# Interface substitutions in a nanobody designed against a Bacillaceae DUF1292 protein

The starting design was a nanobody that rested all three CDR loops, and part of its framework, against an acidic DUF1292 domain-containing protein from Bacillaceae. The structures were computed, and every outcome reflects predicted interface quality rather than measured affinity.

Target sequence: MEKVKVGEIFTLIGEDDQEQDIEVLATLTLEGNDYAAVAFADDVREQSQEDMDIFFLKVDSEGDLTGIDDDNEFAKVSTAFSENMG

Starting nanobody: EVQLVESGGGLVQPGGSLRLSCAASGFTSSLGLMGWFRQAPGQEREFVAWIYLFFGRPYYSDSAKGRFTISRDNAKNTVYLQMNSLKPEDTGVYFCAKPHYSVSDGELLTSWGQGTQVTVSS

The predicted pose of the binder on its target:
């Protein structure tokens, strides 16, 4: 089983077929599932003084990042990252 | 510095509607996650809704599903919460929330607005 690691780069495909690279900043296991907090890779590389946007994604069985489909699951994940990260 | 400005709160009768707005600024890109929480007196803040600005994908609490709609206007860096069929238990201060990575602190944080009061009273 492959696990997602901090620093790993993935590509998101958004609306209008936009592609954007993301970098994993933190990972978390909650109730037997793996999740990642990610930022846009370009933001990480800029190293500006401004704060960066983050996303919460789920690690699927293939080791890829996907959206969290369940609303209550997403709420638990977002709360857990806030509690564990600071 | 991340800044969030809420508006749209007010007093409404049960069954009524309100539309909240949150304008955001102070970060390098505005395509991540924004959402709404609420807090009734003597209670902890409670999740209401999230939306990914990049995907346009919403998430709702059980209490919000079917009654509230979160949406976005990326050109204005603004999210909205349309609240329909309001009940007295929806009363509280509604806070806009934006998770972000604090470069200076090296950690994930959530920024909060000042809040806007929603009161549902017969």
């Amino acid at each position: 089983m492959e696990k997602v690691k901090v620093g790993e780069i993935f590509t998101l495909i958004g609306e209008d077929d936009q592609e954007q690279d993301i970098e994993v900043l933190a990972t978390l296991t909650l109730e037997g599932n793996d999740y990642a907090a990610v930022a846009f890779a370009d933001d990480v590389r800029e190293q500006s003084q401004e704060d960066m946007d983050i996303f919460f994604l789920k690690v699927d069985s293939e080791g890829d990042l996907t959206g969290i489909d369940d609303d209550n699951e997403f709420a638990k994940v977002s709360t857990a990252f806030s509690e564990n990260m600071g | 510095e991340v800044q969030l400005v809420e508006s749209g709160g007010g007093l409404v009768q049960p069954g009524g509607s309100l539309r909240l707005s949150c304008a955001a600024s102070g970060f390098t890109s505005s395509l991540g996650l924004m959402g709404w929480f609420r807090q009734a007196p003597g209670q902890e803040r409670e999740f209401v809704a999230w939306i990914y600005l990049f995907f346009g994908r919403p998430y709702y609490s059980d209490s919000a599903k079917g009654r509230f709609t979160i949406s976005r206007d990326n050109a204005k860096n603004t999210v909205y919460l349309q609240m329909n069929s309001l009940k007295p238990e929806d009363t509280g201060v509604y806070f806009c929330a934006k998770p972000h990575y604090s470069v200076s602190d090296g950690e994930l944080l959530t920024s909060w607005g000042q809040g806007t009061q929603v009161t549902v009273s017969s």

Numbering is sequential along each chain and follows no antibody scheme. The CDR1 backbone hydrogen-bonded to target Asp53, while CDR2 and the adjoining framework covered target Phe55 and the helix bearing Asp71 and Phe74. CDR3 followed the target loop around Asp51 and Met52 and reached a hydrophobic patch at Ile54, Phe56 and Phe81. Each candidate was compared with its parent, the best design up to that point.

## 1. Positions 31, 54 and 103

Leucine 31 was changed to threonine, phenylalanine 54 to leucine and valine 103 to arginine. On the target, the first had touched Phe40 and Asp53, the second Gly14 and the third Asp51. Predicted affinity increased, and this candidate became the parent. Thr31 added a hydrogen bond to target Asp53, Leu54 met target Phe40, and Arg103 bonded to the target backbone at Asp43, Ser48 and Glu50. Hydrogen-bond donors probably suited this acidic region, although no substitution was isolated.

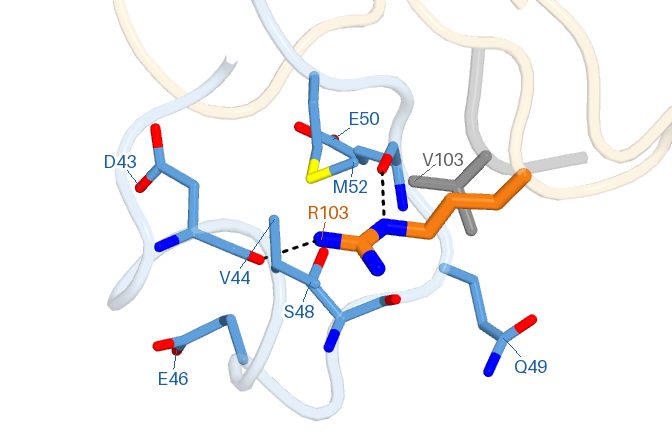
Valine 103 to arginine, with the old side chain gray, the new one orange, and target residues including Asp43, Ser48 and Glu50 blue. Throughout, dashed lines are the polar contacts of just the one model drawn; some don't hold up in repeat predictions, and the text doesn't count them.

## 2. Positions 30, 100 and 101

This candidate changed serine 30 to histidine, histidine 100 to arginine and tyrosine 101 to methionine. The originals had respectively grazed target Asp53, bonded to Asp51, and lain against Leu25 and Met52. The modelled interaction got weaker. Arg100 formed a salt bridge with target Asp51 and Met101 kept the tyrosine's partners, but Arg103 lost its backbone bond to that aspartate, suggesting a disturbed CDR3.

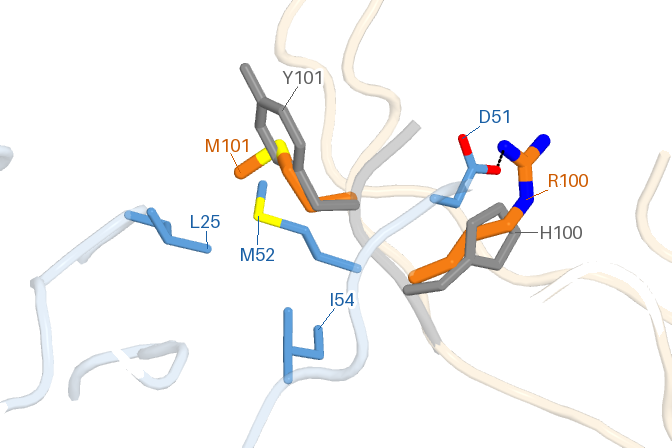
Tyrosine 101 to methionine and histidine 100 to arginine, beside target Leu25, Asp51 and Met52.

## 3. Positions 108 and 109

Leucine 108, which contacted target Leu25, Ala26, Ala37, Ile54, Phe81 and Met85, was changed to isoleucine, and leucine 109, at the edge of target Met85, to tyrosine. The result was a better predicted binder and was carried forward. Ile108 retained only target Ile54 and Phe81, while Tyr109 reached target Gly86. Fit may have mattered more than breadth of contact.

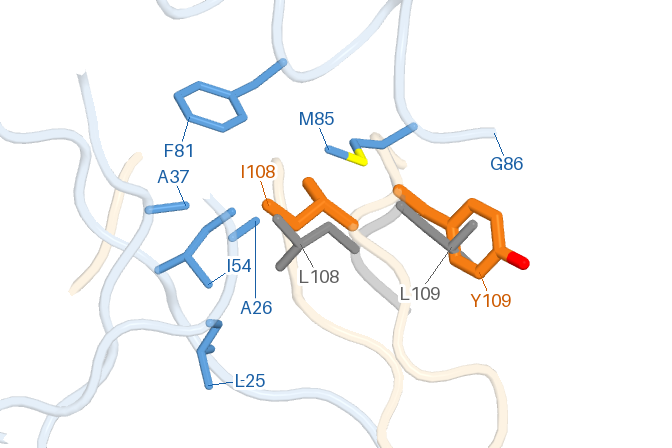
Leucine 108 to isoleucine and leucine 109 to tyrosine, with target Ile54, Phe81, Met85 and Gly86.

## 4. Positions 31 and 108

Threonine 31, bonded to target Asp53, was changed to phenylalanine, and isoleucine 108, against target Ile54 and Phe81, to leucine. Predicted affinity decreased. Phe31 kept the backbone bond but lacked a hydroxyl for the aspartate, and Leu108 exchanged target Phe81 for Ala26 and Met85. Either substitution could have been responsible.

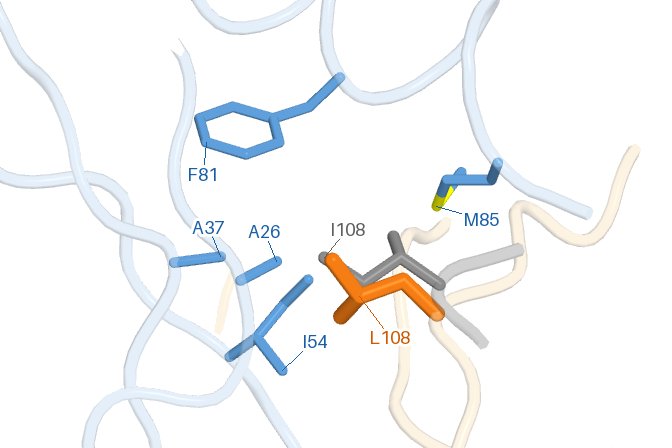
Isoleucine 108 to leucine, among target Ala26, Ile54, Phe81 and Met85.

## 5. Position 99

Proline 99, resting on target Ile54 and Phe56, was changed to leucine. The modelled interaction got stronger, making this the new parent. Leu99 lay against target Phe56 and Met85, binder Trp50 also reached that methionine, and the backbone of binder Thr110 bonded to target Asn84. Removing proline's constraint may have let CDR3 settle more favorably on the hydrophobic patch.

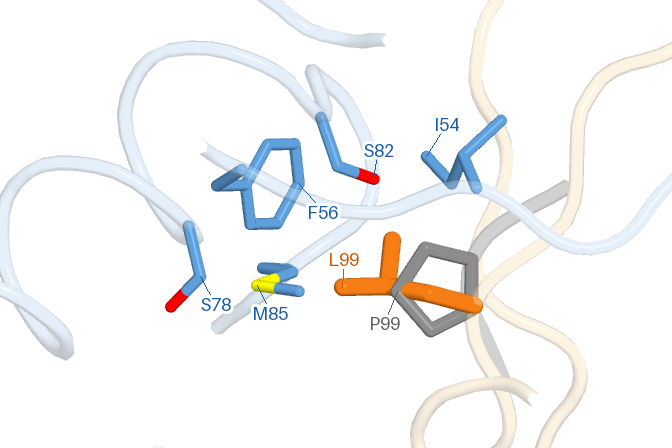
Proline 99 to leucine, near target Ile54, Phe56 and Met85.

## 6. Positions 103 and 108

Arginine 103 to serine was combined with isoleucine 108 to leucine. The arginine had bonded to the target backbone at Asp43, Val44 and Gln49, and the isoleucine had touched target Ile54 and Phe81. Predicted affinity decreased sharply. Ser103 bonded to target Gln49 and Glu50 but was apparently too short to reach Asp43 and Val44. Wider packing by Leu108 did not compensate.

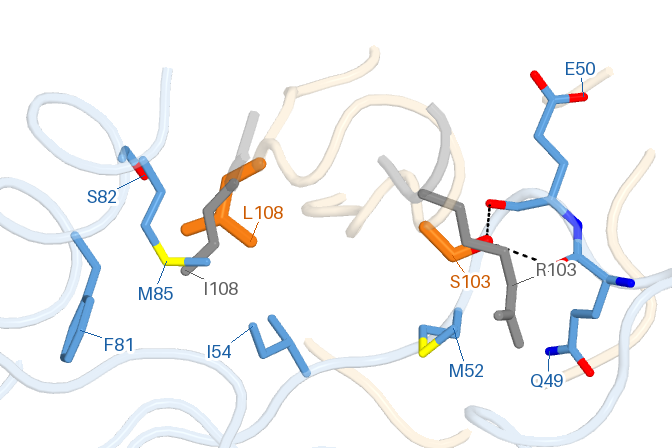
Arginine 103 to serine and isoleucine 108 to leucine, with target Gln49, Glu50, Ile54 and Phe81.

## 7. Position 52

Tyrosine 52, which lay against target Phe55 and Phe74 and bonded to the Phe56 backbone, was changed to arginine. This gave a poorer predicted binder. Arg52 kept only the contact with target Phe55, suggesting that this aromatic site preferred a ring to a positive charge despite the target's overall acidity.

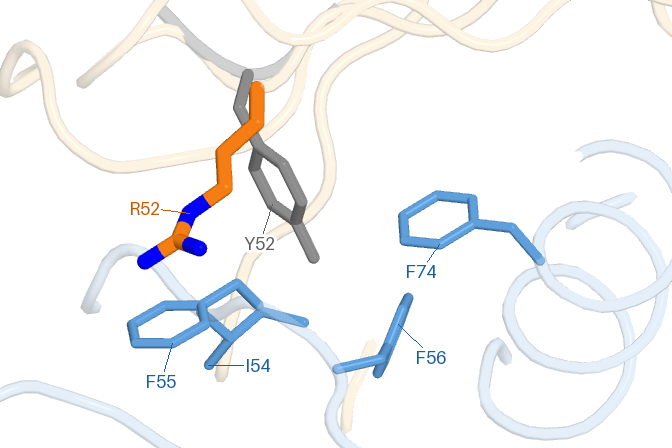
Tyrosine 52 to arginine, beside target Phe55, Phe56 and Phe74.

## 8. Position 98

Lysine 98, salt-bridged to target Asp53, was changed to arginine. Predicted affinity was essentially unchanged, and the parent was retained. Arg98 paired with both Asp51 and Asp53 of the target, but the extra bridge brought no evident benefit, perhaps because lysine already supplied the charge.

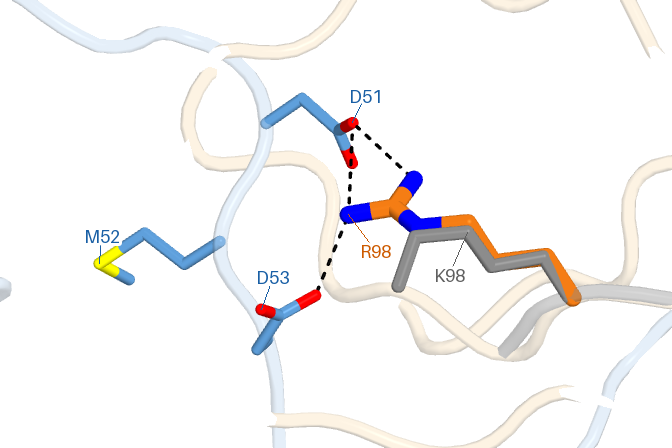
Lysine 98 to arginine, with target Asp51 and Asp53.

## 9. Positions 57 and 59

Arginine 57 was changed to serine and tyrosine 59 to phenylalanine. They had bonded to the target backbone at Asp69 and Ile68 respectively, and the arginine had also paired with target Asp71. The modelled interaction stayed about as strong, and neither substitution was kept. Ser57 made no stable contact, while Phe59 preserved packing against target Asp71 and Phe74, so the lost polar contacts appeared dispensable.

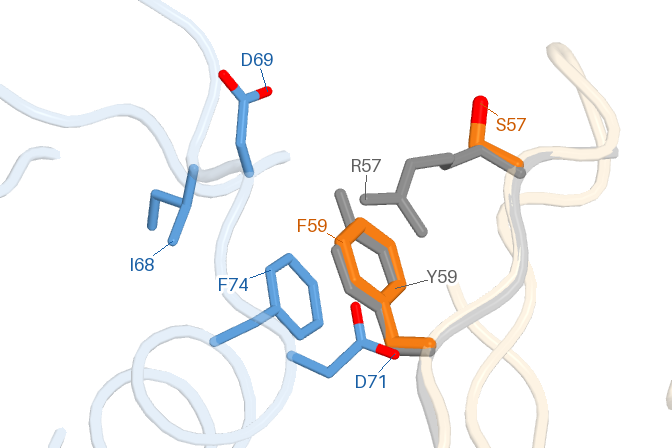
Tyrosine 59 to phenylalanine and arginine 57 to serine, near target Ile68, Asp69, Asp71 and Phe74.

## 10. Positions 29, 31 and 59

The substitutions were serine 29 to histidine, threonine 31 to arginine and tyrosine 59 to glutamate. Ser29 had brushed target Asp53, Thr31 had bonded to it, and Tyr59 had contacted target Ile68, Asp71 and Phe74. The candidate was expected to be a much weaker binder. Although Arg31 formed salt bridges with target Asp42 and Asp43, Glu59 sat near target Asp69 and Asp71, and the nanobody shifted. Charge repulsion and loss of the ring were plausible causes.

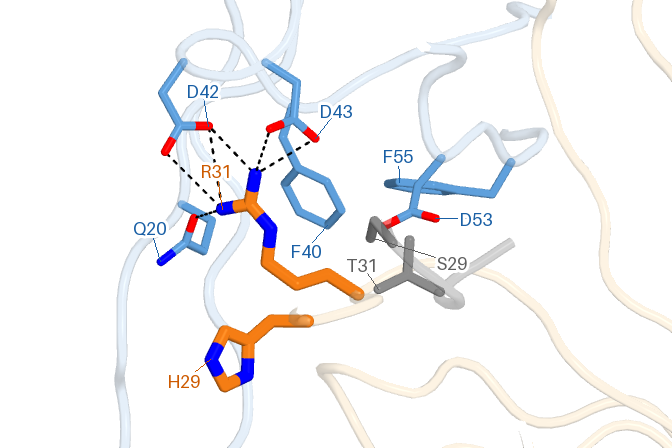
Threonine 31 to arginine and serine 29 to histidine, with target Phe40, Asp42, Asp43 and Asp53.

## 11. Position 103

Arginine 103, which spanned the target backbone from Asp43 to Glu50, was changed to lysine. Predicted affinity held steady, and arginine was kept. Lys103 bonded to the backbone of target Asp43, Val44, Glu46 and Gln49, suggesting that either long, positive side chain could serve.

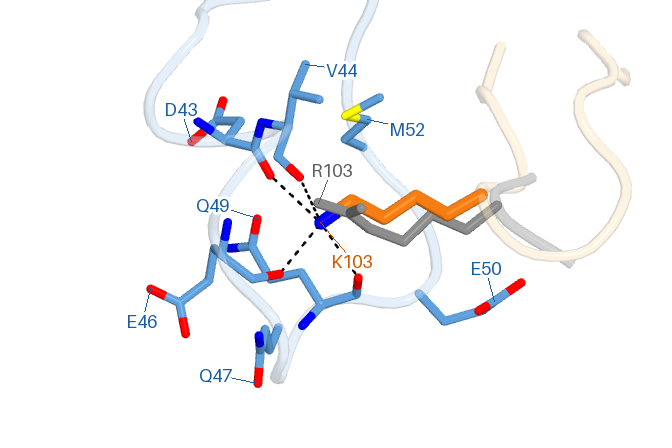
Arginine 103 to lysine, among target Asp43, Val44, Glu46 and Gln49.

## 12. Position 108

Isoleucine 108, in contact with target Ile54 and Phe81, was changed to leucine on its own. The modelled interaction weakened. Leu108 additionally touched target Phe56, Ser82 and Met85, but binder Trp50 lost its hydrogen bond to target Ser78, so leucine's shape may have unsettled its neighbors. The larger decline in candidate 6 implied that serine at position 103 carried its own cost.

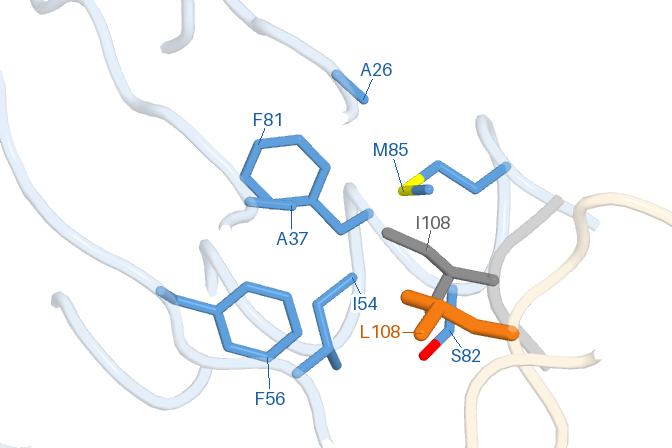
Isoleucine 108 to leucine, with target Ile54, Phe56, Phe81, Ser82 and Met85.

## 13. Positions 101 and 103

Tyrosine 101, lying on target Leu25, Met52 and Ile54, was changed to isoleucine, as was arginine 103, the partner of target Asp43, Val44 and Gln49. A far poorer predicted binder resulted. Ile101 preserved the tyrosine's contacts, whereas the nonpolar side chain of Ile103 could not replace arginine's hydrogen bonds, making it the likelier cause.

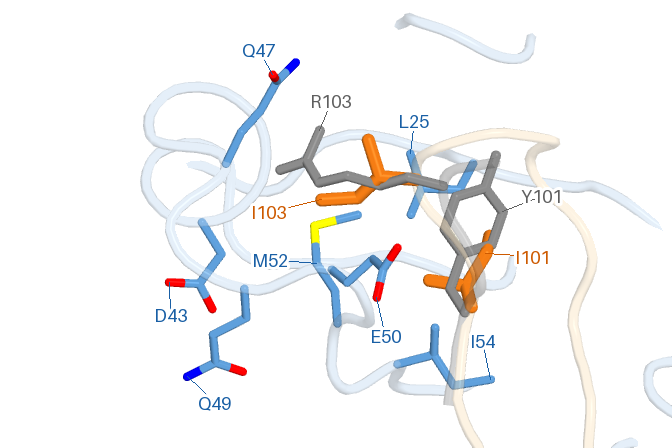
Arginine 103 and tyrosine 101 to isoleucine, near target Leu25, Asp43, Glu50 and Met52.

## 14. Positions 32 and 101

Glycine 32, whose backbone bonded to target Asp53, was changed to tyrosine, and tyrosine 101, against target Leu25, Met52 and Ile54, to lysine. There was a large decrease in predicted affinity. Tyr32 made new contacts around target Phe40, but binder Thr31 lost a bond to target Asp53, and Lys101 did not reach target Ile54. Crowding in CDR1 or a charge on the hydrophobic surface could each explain this.

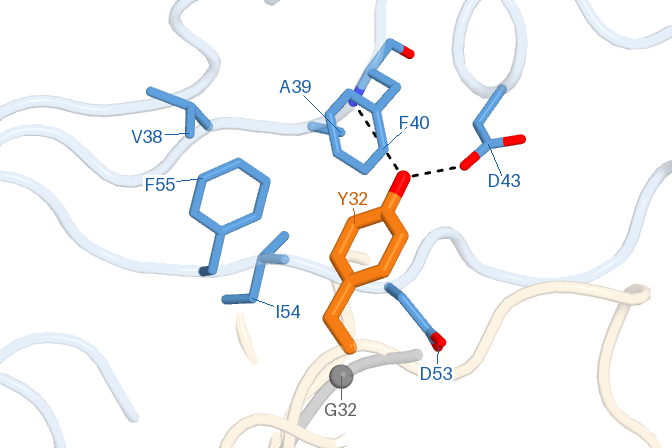
Glycine 32 to tyrosine, among target Phe40, Asp43, Asp53 and Phe55.

## 15. Position 33

Leucine 33, seated against target Phe56 and Phe74, was changed to isoleucine. The candidate was a comparable predicted binder and did not replace the parent. Ile33 touched the same rings, which apparently tolerated either branching pattern.

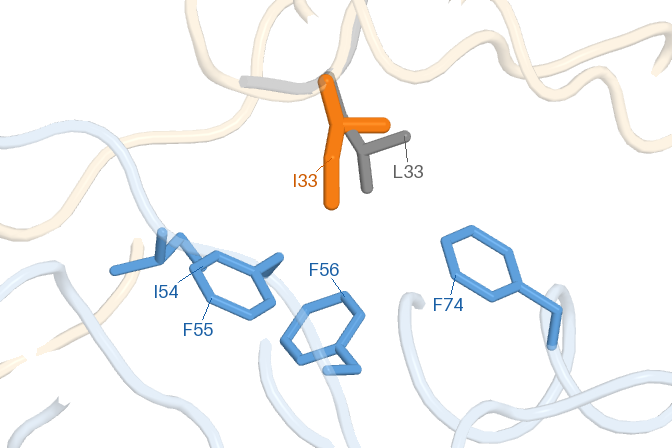
Leucine 33 to isoleucine, beside target Phe56 and Phe74.

## 16. Positions 55, 58 and 101

Phenylalanine 55 was changed to isoleucine, proline 58 to asparagine and tyrosine 101 to tryptophan. The first two had only skimmed target Phe55 and Asp71 respectively, while the tyrosine had covered target Leu25, Met52 and Ile54. Predicted affinity remained similar, and the parent stood. Ile55 and Asn58 were peripheral, and Trp101 extended to target Ala26 and Met85, a gain possibly offset by binder His100 losing target Asp51.

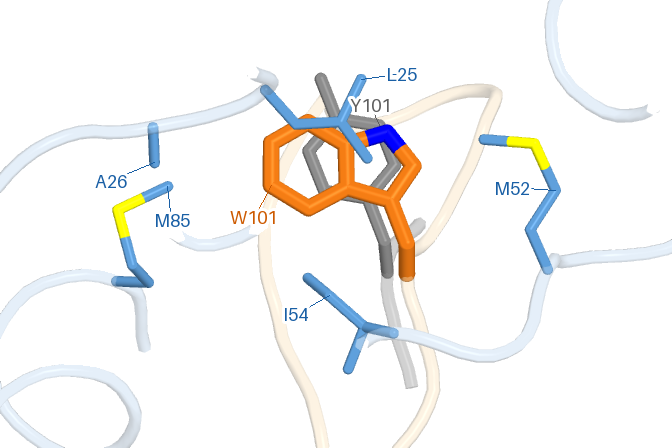
Tyrosine 101 to tryptophan, with target Leu25, Ala26, Met52, Ile54 and Met85.

## The resulting design and the target's preferences

Candidate 5 was the best overall, carrying Thr31, Leu54, Leu99, Arg103, Ile108 and Tyr109. It was expected to be a much stronger binder than the starting design, although its interface was predicted with only moderate confidence.

Final nanobody: EVQLVESGGGLVQPGGSLRLSCAASGFTSSTGLMGWFRQAPGQEREFVAWIYLLFGRPYYSDSAKGRFTISRDNAKNTVYLQMNSLKPEDTGVYFCAKLHYSRSDGEIYTSWGQGTQVTVSS

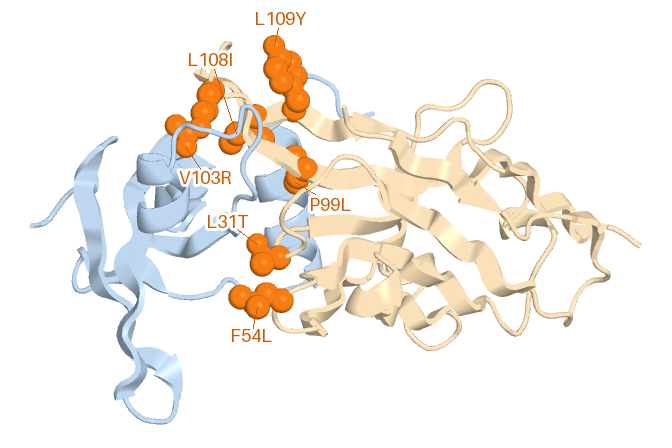
The final complex, with the target pale blue, the binder pale orange and the substituted side chains as orange spheres.

In the binder's CDR3, the predictions favored arginine or lysine at 103, long enough to reach the target backbone around Asp43 and Val44. The hydrophobic patch preferred leucine over proline at 99 and isoleucine over leucine at 108. Either positive residue served at 98, and predicted affinity held up in candidates with an aromatic residue at 101.

Elsewhere on the binder, the favored designs presented Thr31 and Gly32 to target Asp53, and surrounded target Phe74 with Tyr52, a branched hydrophobic residue at 33 and a ring at 59. The predictions disfavored arginine at 52 and short or nonpolar side chains at 103. Bulk at 31 or 32, glutamate at 59 and lysine at 101 also appeared best avoided, though these were tested only in combination. Additional contacts alone were an unreliable guide to predicted affinity.